# Single mutations in a nanobody against a prevent-host-death protein

The target is a prevent-host-death protein from Dermatophilaceae.

Target sequence: MPVATFETIAAARSGFKDLIDAAHSGGAGVVRRSSETYAVVPLELIRESLLPSLGTTPEVFREDDGVGLVLPGMPFATEGNTLEEAAADMVAALREYAEDWPRLRQAANHRKMRLLVPFIDLSTDEQLLAWLTGLP

Starting nanobody sequence: EVQLVESGGGLVQPGGSLRLSCAASGFIFRVFAMSWVRQAPGKGLEWVATINHNSTEIDYVDSVKGRFTISRDNAKKSLYLQMNSLRAEDTAVYYCAKFDLFYFYYSSRGQGTLVTVSS

Here is the predicted structure of the unmutated complex.
């Protein structure tokens, strides 16, 4: 698989199609900036890689007057009259957490969420709802 | 509509034991982390202990480690605090609280139960 590598931002901008084509063809685009290196890969590849590594699977609890939803090992729980309501509230809570992540990421009790945040950021609301409700 | 009702407080001698209970209603108790907090006379709230939804993650303030045990019964929608080897400094009103673990704030709490440790 070819890798399209660019040593500067200007070079990457000029060869942007080659970056995307490399990722599309099953390779990778690589962009260097000073001491930092970045990869361009298909977004869904990243999402699929993150999912099994999250360390949590949604759990649903149905009771007489409602539905509870929890991410075990993480501080996320919601409730609603239906699973759909609880899941929608969970998506909102996850989005809010991801917005706060730059402030929270240095605290030891938040380090375990380092993979969850990019998973949230790279997912649509529909994808998050499917994950939370157990739909394919 | 969240309701938390604490009980089990009382007067006890130093070295004694008490078990506090908290009855929860108005929410899906089994999915939320729960805490005990206390307020000594003339002081602010102090966090005592927290238990996650399935009792796999439990934490205590250092001053009570080894003496207090937090537990829950999700079927009974109840939270408990077993307090052993009580000391005068444990004298406080104890509150059951629905606690947000990553923002460290209390979304709801009960009316409290008084524990007095005195000779």
């Amino acid at each position: 698989m070819p890798v399209a590598t660019f040593e500067t931002i200007a070079a990457a901008r000029s060869g942007f199609k080659d970056l995307i084509d490399a990722a599309h063809s099953g390779g990778a685009g690589v962009v260097r900036r000073s001491s930092e290196t970045y990869a361009v890969v298909p977004l869904e590849l990243i999402r699929e890689s993150l999912l099994p590594s999250l360390g949590t699977t949604p759990e649903v609890f149905r009771e007489d007057d409602g539905v509870g939803l929890v991410l075990p090992g993480m501080p996320f729980a919601t409730e609603g009259n239906t699973l759909e309501e609880a899941a929608a509230d969970m998506v909102a809570a996850l989005r809010e957490y991801a917005e706060d992540w730059p402030r929270l990421r240095q605290a030891a009790n938040h380090r375990k969420m380092r993979l969850l945040v990019p998973f949230i950021d790279l997912s649509t609301d529909e994808q998050l709802l499917a994950w939370l409700t157990g739909l394919p | 509509e969240v309701q938390l009702v604490e009980s089990g407080g009382g007067l006890v001698q130093p070295g004694g034991s008490l078990r506090l209970s908290c009855a929860a209603s108005g929410f899906i108790f089994r999915v939320f982390a729960m805490s005990w907090v206390r307020q000594a006379p003339g002081k602010g709230l102090e966090w005592v202990a927290t238990i996650n939804h399935n009792s796999t993650e439990i934490d205590y303030v250092d001053s009570v480690k080894g003496r207090f045990t937090i537990s829950r019964d999700n079927a009974k929608k109840s939270l408990y605090l077993q307090m052993n080897s009580l000391r005068a400094e444990d004298t406080a009103v104890y509150y059951c609280a629905k606690f947000d673990l990553f923002y460290f704030y209390y979304s709801s709490r009960g009316q409290g139960t008084l524990v007095t440790v005195s000779s």

All structures and binding effects described here are computed predictions, not experimental measurements.

## R30Y

The starting design is the first reference, and residues are numbered sequentially along each chain. Binder R30, in CDR1, rests against target F61. Replacing it with tyrosine is predicted to be strongly unfavorable for binding. The variant cannot be placed reliably on the target and is set aside. A rigid ring may fit poorly where the flexible arginine chain lies.

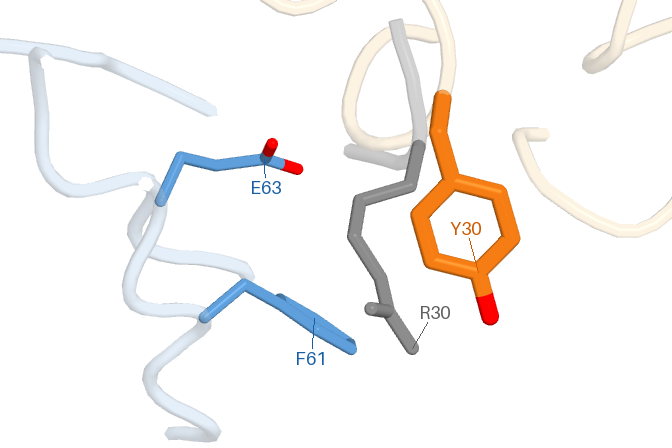
R30Y beside target F61 and E63, with the old side chain in gray, the new one in orange and target residues in blue. The close-ups each come from a single predicted structure, whose polar contacts are dashed; the text follows the consensus of the predictions, so the two can differ.

## F32Y

This mutation adds a hydroxyl to a CDR1 ring that contacts target A77, T78 and E79. Predicted binding is essentially unchanged relative to the reference. Y32 loses T78 but hydrogen-bonds to E79, while binder I28 and H53 gain contact with target V67 and F61, respectively. Gains and losses may balance, and F32 stays.

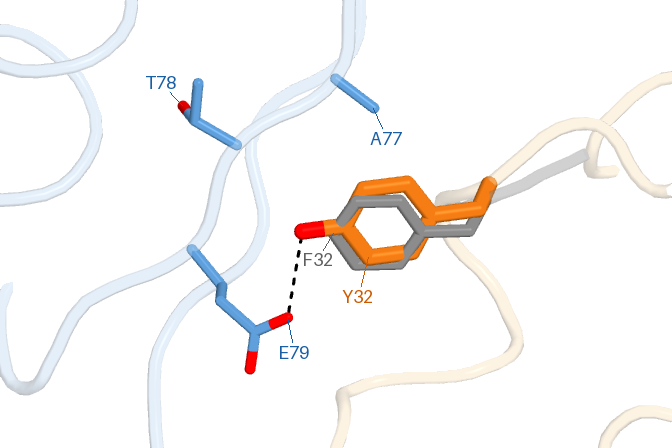
F32Y with target A77, T78 and E79.

## R30W

Tryptophan replaces the CDR1 arginine lying against target F61. Modeling suggests that the binder loses much of its affinity. No dependable pose emerges, perhaps because the bulky indole cannot follow the arginine's path, and the mutation is dropped.

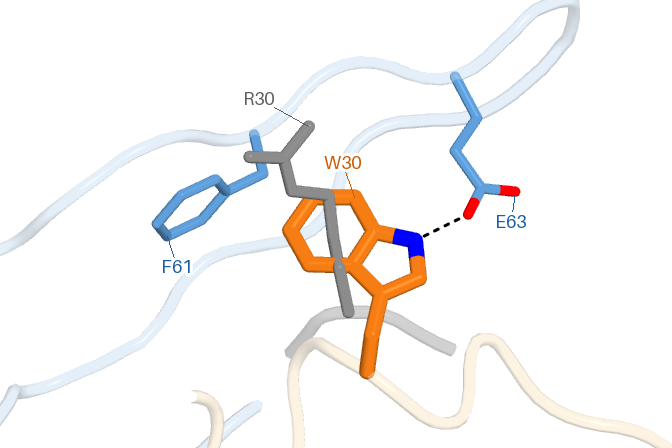
R30W with target F61 and E63.

## F27L

Consider next F27L, at a CDR1 position that only grazes target E79. It makes little difference to predicted binding. Leucine grazes the same residue, suggesting that the ring contributes little to the interface. The reference keeps F27.

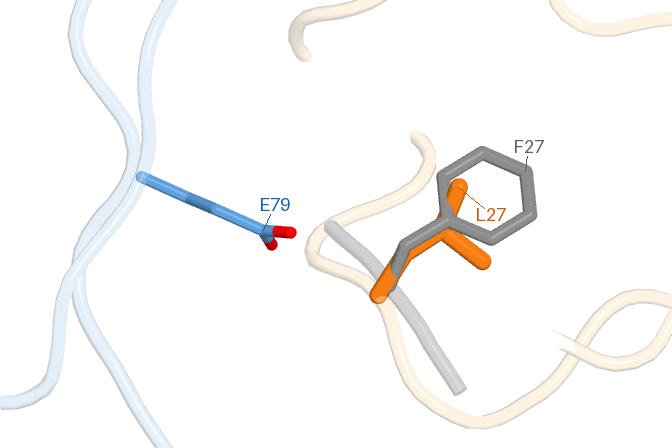
F27L near target E79.

## R30F

Phenylalanine puts a plain aromatic ring where binder R30 meets target F61. The model leaves affinity far lower than before and finds no convincing pose, so R30 remains. Since tyrosine and tryptophan fare similarly, the site probably favors arginine's flexibility, its positive charge near target E63, or both.

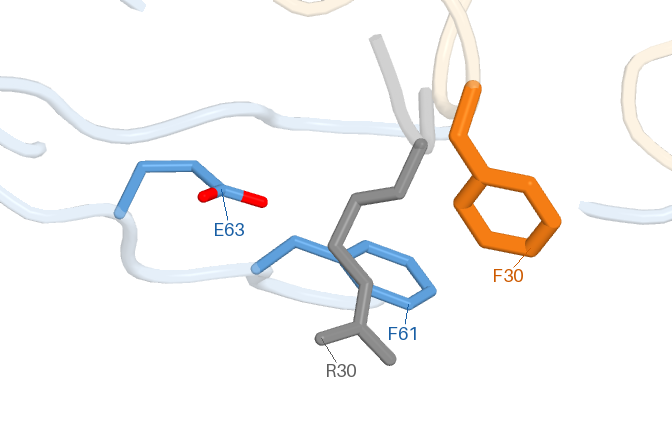
R30F with target F61 and E63.

## V31E

Binder V31, in CDR1, nestles against F61, G68 and A77 on the target's strands. Glutamate here is predicted to be highly unfavorable, and the mutation is discarded. The binding geometry becomes uncertain, plausibly because this nonpolar patch cannot compensate for stripping water from a carboxylate.

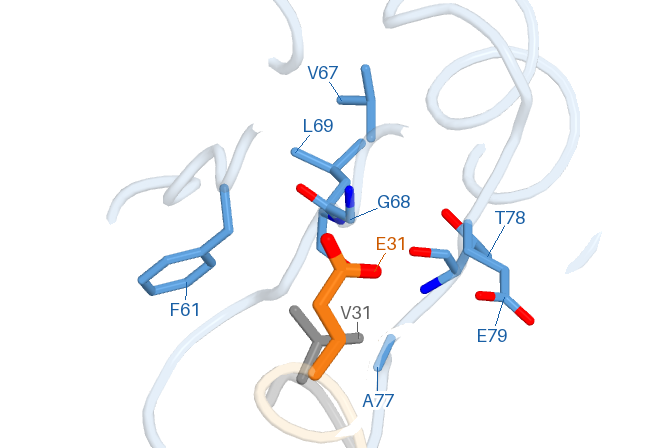
V31E laid onto the reference pose, among target residues including F61, G68 and A77.

## Y103A

Alanine removes the CDR3 phenol ring at position 103, where the binder hydrogen-bonds to target D100. Computed binding is about level with the reference. A103 makes no persistent contact, binder K77 loses its salt bridge to target E63, and binder I28 picks up target V67. The tyrosine's hydrogen bond appears dispensable, but the mutation is not adopted.

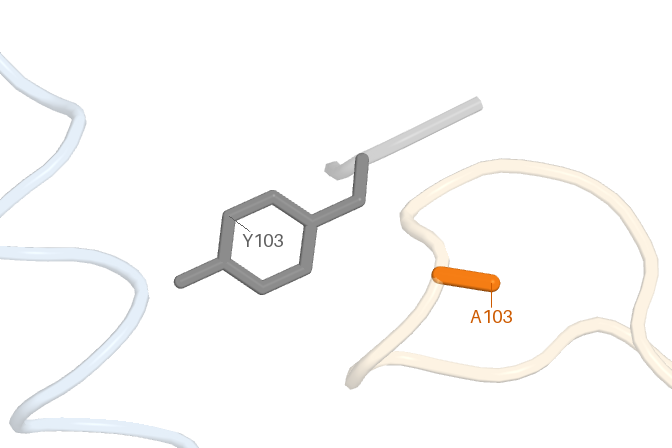
Y103A, with the old binder laid onto the new pose and no target residue close enough to draw.

## I28E

In CDR1, I28 lies against target E63, G66 and E79 and forms a backbone hydrogen bond to E79. Upon mutation to glutamate, the binder suffers a large loss of modeled affinity and has no well-defined pose. Repulsion from the target's glutamates and lost hydrophobic packing are likely causes. I28 is retained.

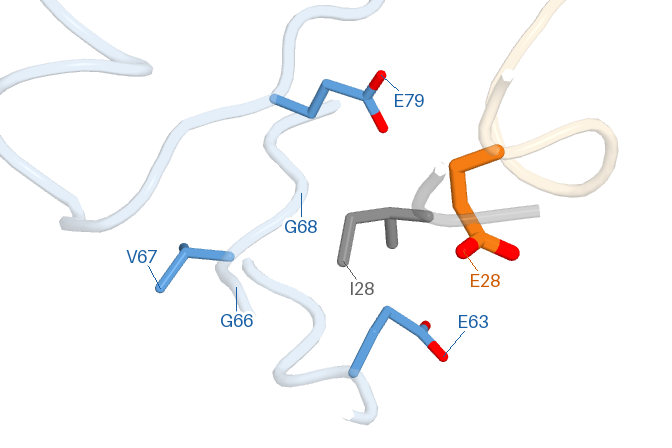
I28E with target E63, G66, V67, G68 and E79.

## F102Y

Now take F102Y, which adds a hydroxyl to the CDR3 ring touching target P75, F76 and Y97. It neither helps nor hurts predicted binding appreciably. Y102 leaves those partners for target E96, so the more polar ring may find an alternative placement of similar value. The reference stands.

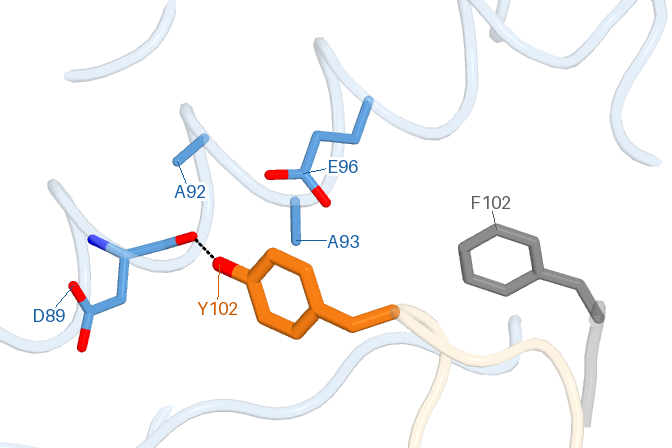
F102Y with target D89, A92, A93 and E96, the old binder laid onto the new pose.

## F32E

Glutamate replaces the CDR1 ring spanning target A77, T78 and E79. The model puts affinity far below that of the reference, and the variant is rejected. No reliable complex is obtained, probably because the mutation removes a broad packing surface and brings negative charge close to target E79.

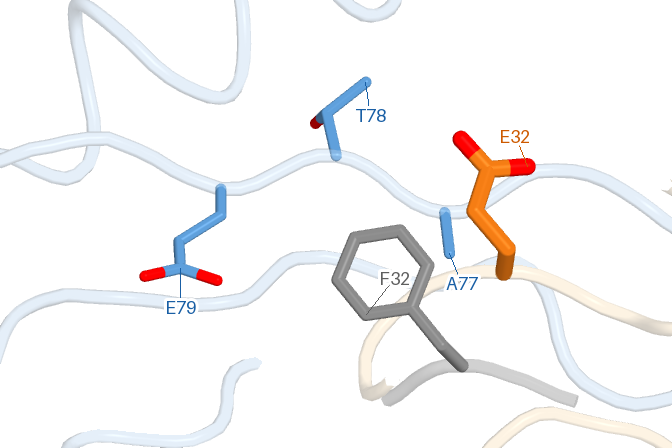
F32E with target A77, T78 and E79.

## F102I

Isoleucine replaces the CDR3 phenylalanine that contacts target P75, F76 and Y97. F102I is predicted to be favorable for binding, and this variant becomes the reference. I102 touches the same residues, so the contacts alone do not explain the gain. A smaller aliphatic side chain may simply fit this hydrophobic patch more comfortably.

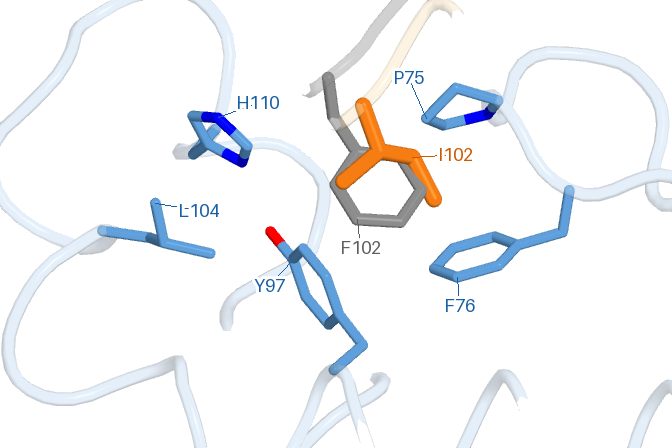
F102I with target P75, F76, Y97, L104 and H110.

## L101V

This mutation shortens the CDR3 leucine resting on target P75. Predicted binding is weakened relative to the reference, so valine is not kept. V101 touches both P75 and F76, while binder V31 loses a contact with target V70 that is present in the F102I reference. The contacts give no clear cause, although branching close to the backbone might constrain the loop.

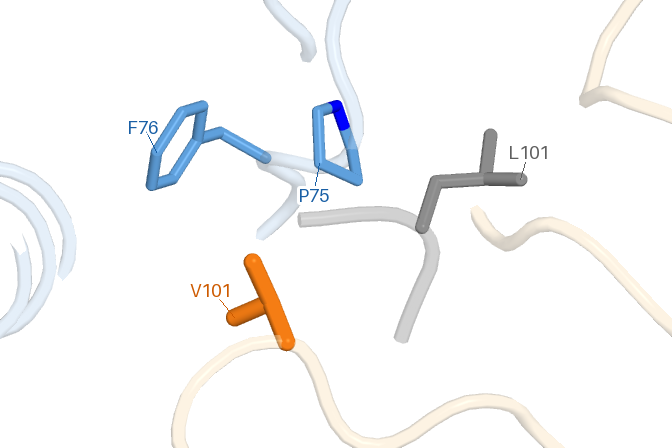
L101V with target P75 and F76, the old binder laid onto the new pose.

## F32G

Glycine removes the CDR1 side chain covering target A77, T78 and E79. Modeling indicates a steep loss of affinity, with no trustworthy pose, and F32 is kept. Because tyrosine is tolerated while glutamate and glycine are not, the ring's packing probably matters in its own right.

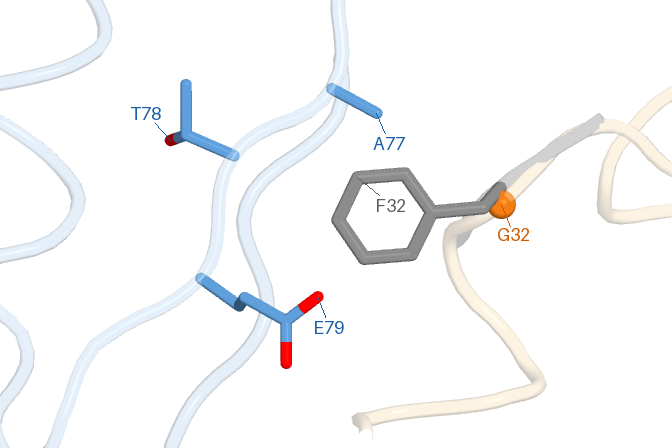
F32G with target A77, T78 and E79.

## V31Y

Consider V31Y, which enlarges a CDR1 residue touching target F61, G68, V70 and A77 in the current reference. It severely hurts predicted binding and is discarded. The variant's placement is unresolved, possibly because the ring overfills the site. Together with V31E, this points to a preference for a small nonpolar residue.

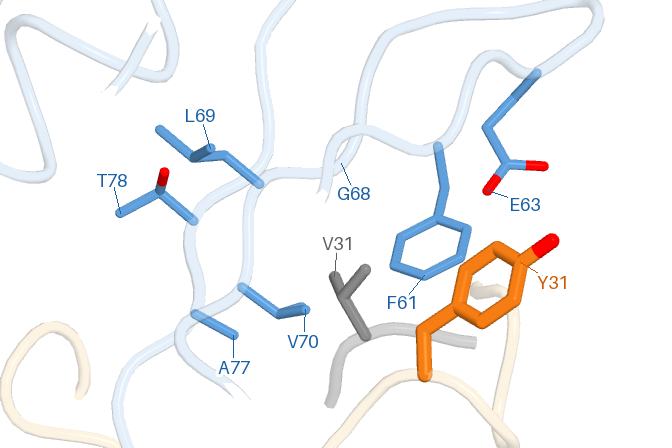
V31Y among target residues including F61, G68, V70 and A77.

## L101M

Unbranched methionine replaces the CDR3 leucine that contacts target P75. The model leaves affinity about where it was, and the reference is unchanged. M101 only brushes target P75 and N109, which suggests that close packing against the proline from this position is worth little.

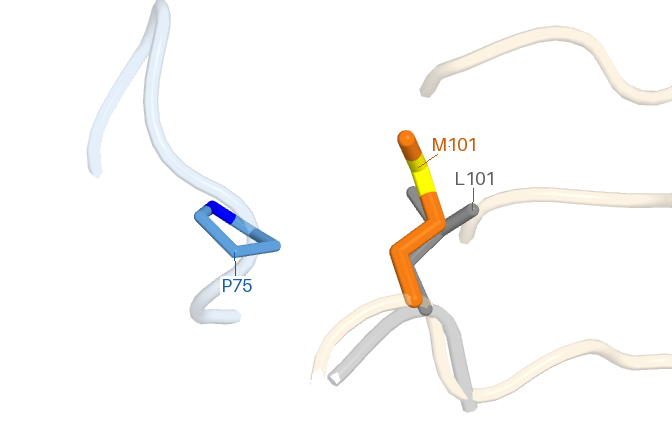
L101M beside target P75.

## L101R

Arginine introduces a long, positively charged side chain where binder L101 meets target P75. The mutation is computed to be favorable and joins F102I in the reference.

R101 forms salt bridges with D89 and E96 on a target helix, lies against target T78, A92 and A93, and makes a backbone-to-backbone hydrogen bond with target A77. Its neighbors adjust as well. Binder I102 exchanges target P75 for A93 and E96, and binder Y103 trades its hydrogen bond to target D100 for a main-chain bond with P75. Binder V31 loses target V70. The gain plausibly comes from matching the acidic helix with a positive charge while pairing the CDR3 backbone with that of the target.

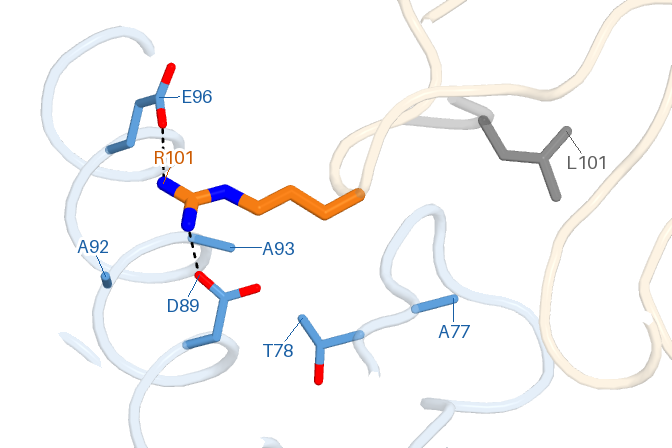
L101R with target A77, T78, D89, A92, A93 and E96, the old binder laid onto the new pose.

## Y103G

Binder Y103 now rests on target P75 and shares a backbone hydrogen bond with it. With glycine at this CDR3 position, predicted binding improves relative to the reference, and the mutation is carried forward. G103 preserves the backbone bond, binder F104 gains target M113, and binder R101 loses target A92. Glycine's conformational freedom may help the loop settle. Alanine is neutral here, but in an earlier reference, so the two are not directly comparable.

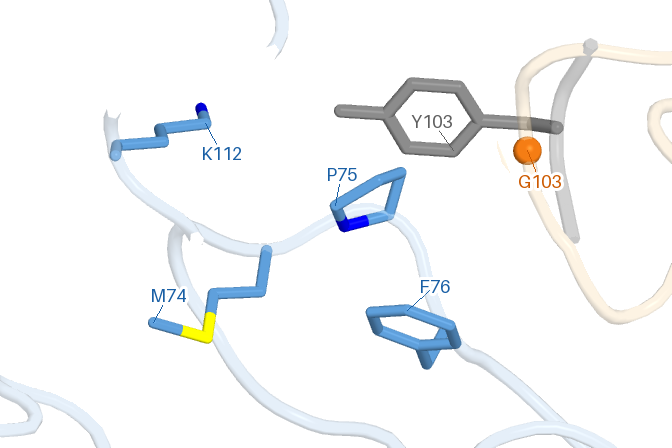
Y103G with target M74, P75, F76 and K112.

## D100A

Alanine replaces the binder's own D100, a CDR3 residue with no lasting target contact. Modeling suggests that the binder roughly retains its affinity. A100 is likewise unengaged, and binder F104 loses target M113. The charge at this position appears unimportant for binding, and the mutation is not adopted.

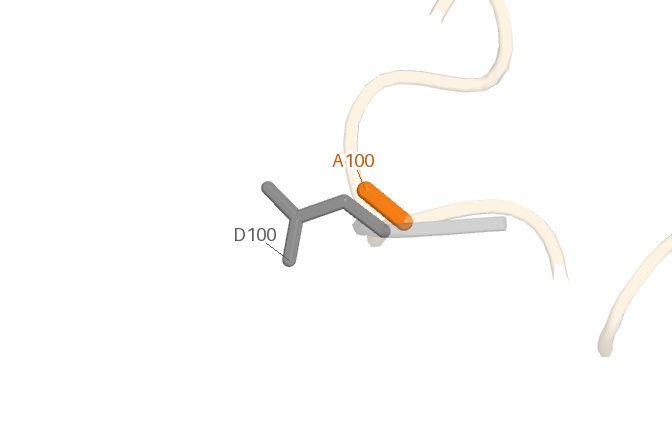
Binder mutation D100A, with no target residue close enough to draw.

## The design carrying L101R, F102I and Y103G

The best design overall combines these CDR3 mutations and is predicted to bind far better than the start, with a confidently modeled interface.

Final sequence: EVQLVESGGGLVQPGGSLRLSCAASGFIFRVFAMSWVRQAPGKGLEWVATINHNSTEIDYVDSVKGRFTISRDNAKKSLYLQMNSLRAEDTAVYYCAKFDRIGFYYSSRGQGTLVTVSS

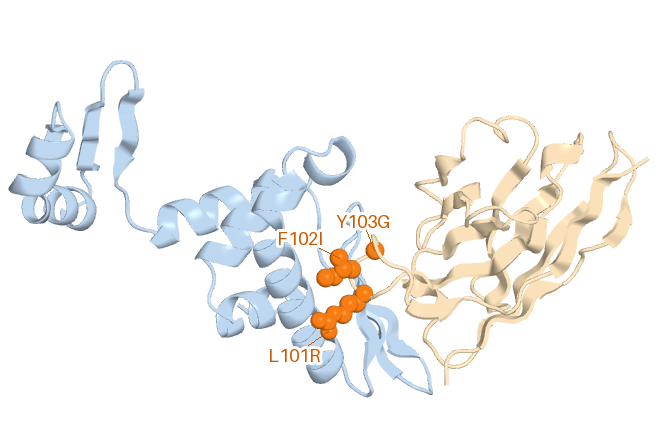
The whole final complex, with the target in pale blue, the binder in pale orange and the side chains that differ from the start as orange spheres.

Against the target's strands, the predictions favor preserving CDR1: hydrophobic I28 between target E63 and E79, flexible, cationic R30 at target F61 and E63, small nonpolar V31 over target G68 and A77, and phenylalanine or tyrosine at position 32. They strongly disfavor glutamate at binder positions 28, 31 and 32, aromatic rings at 30 and 31, and glycine at 32. In CDR2, H53 hydrogen-bonds to target E59 and touches F61, V70 and P72, although no variant tests its importance.

In CDR3, the predictions favor arginine at 101 to reach target D89 and E96, and disfavor valine there. They prefer isoleucine at 102, against target F76 and A93, and glycine at 103, whose backbone pairs with target P75. In this arrangement binder F104, itself untested, lies against target P75, Y97, H110 and M113. The favored binder thus combines close CDR1 packing on the strands with a CDR3 that pairs with the target's backbone and offers a positive charge to its acidic helix.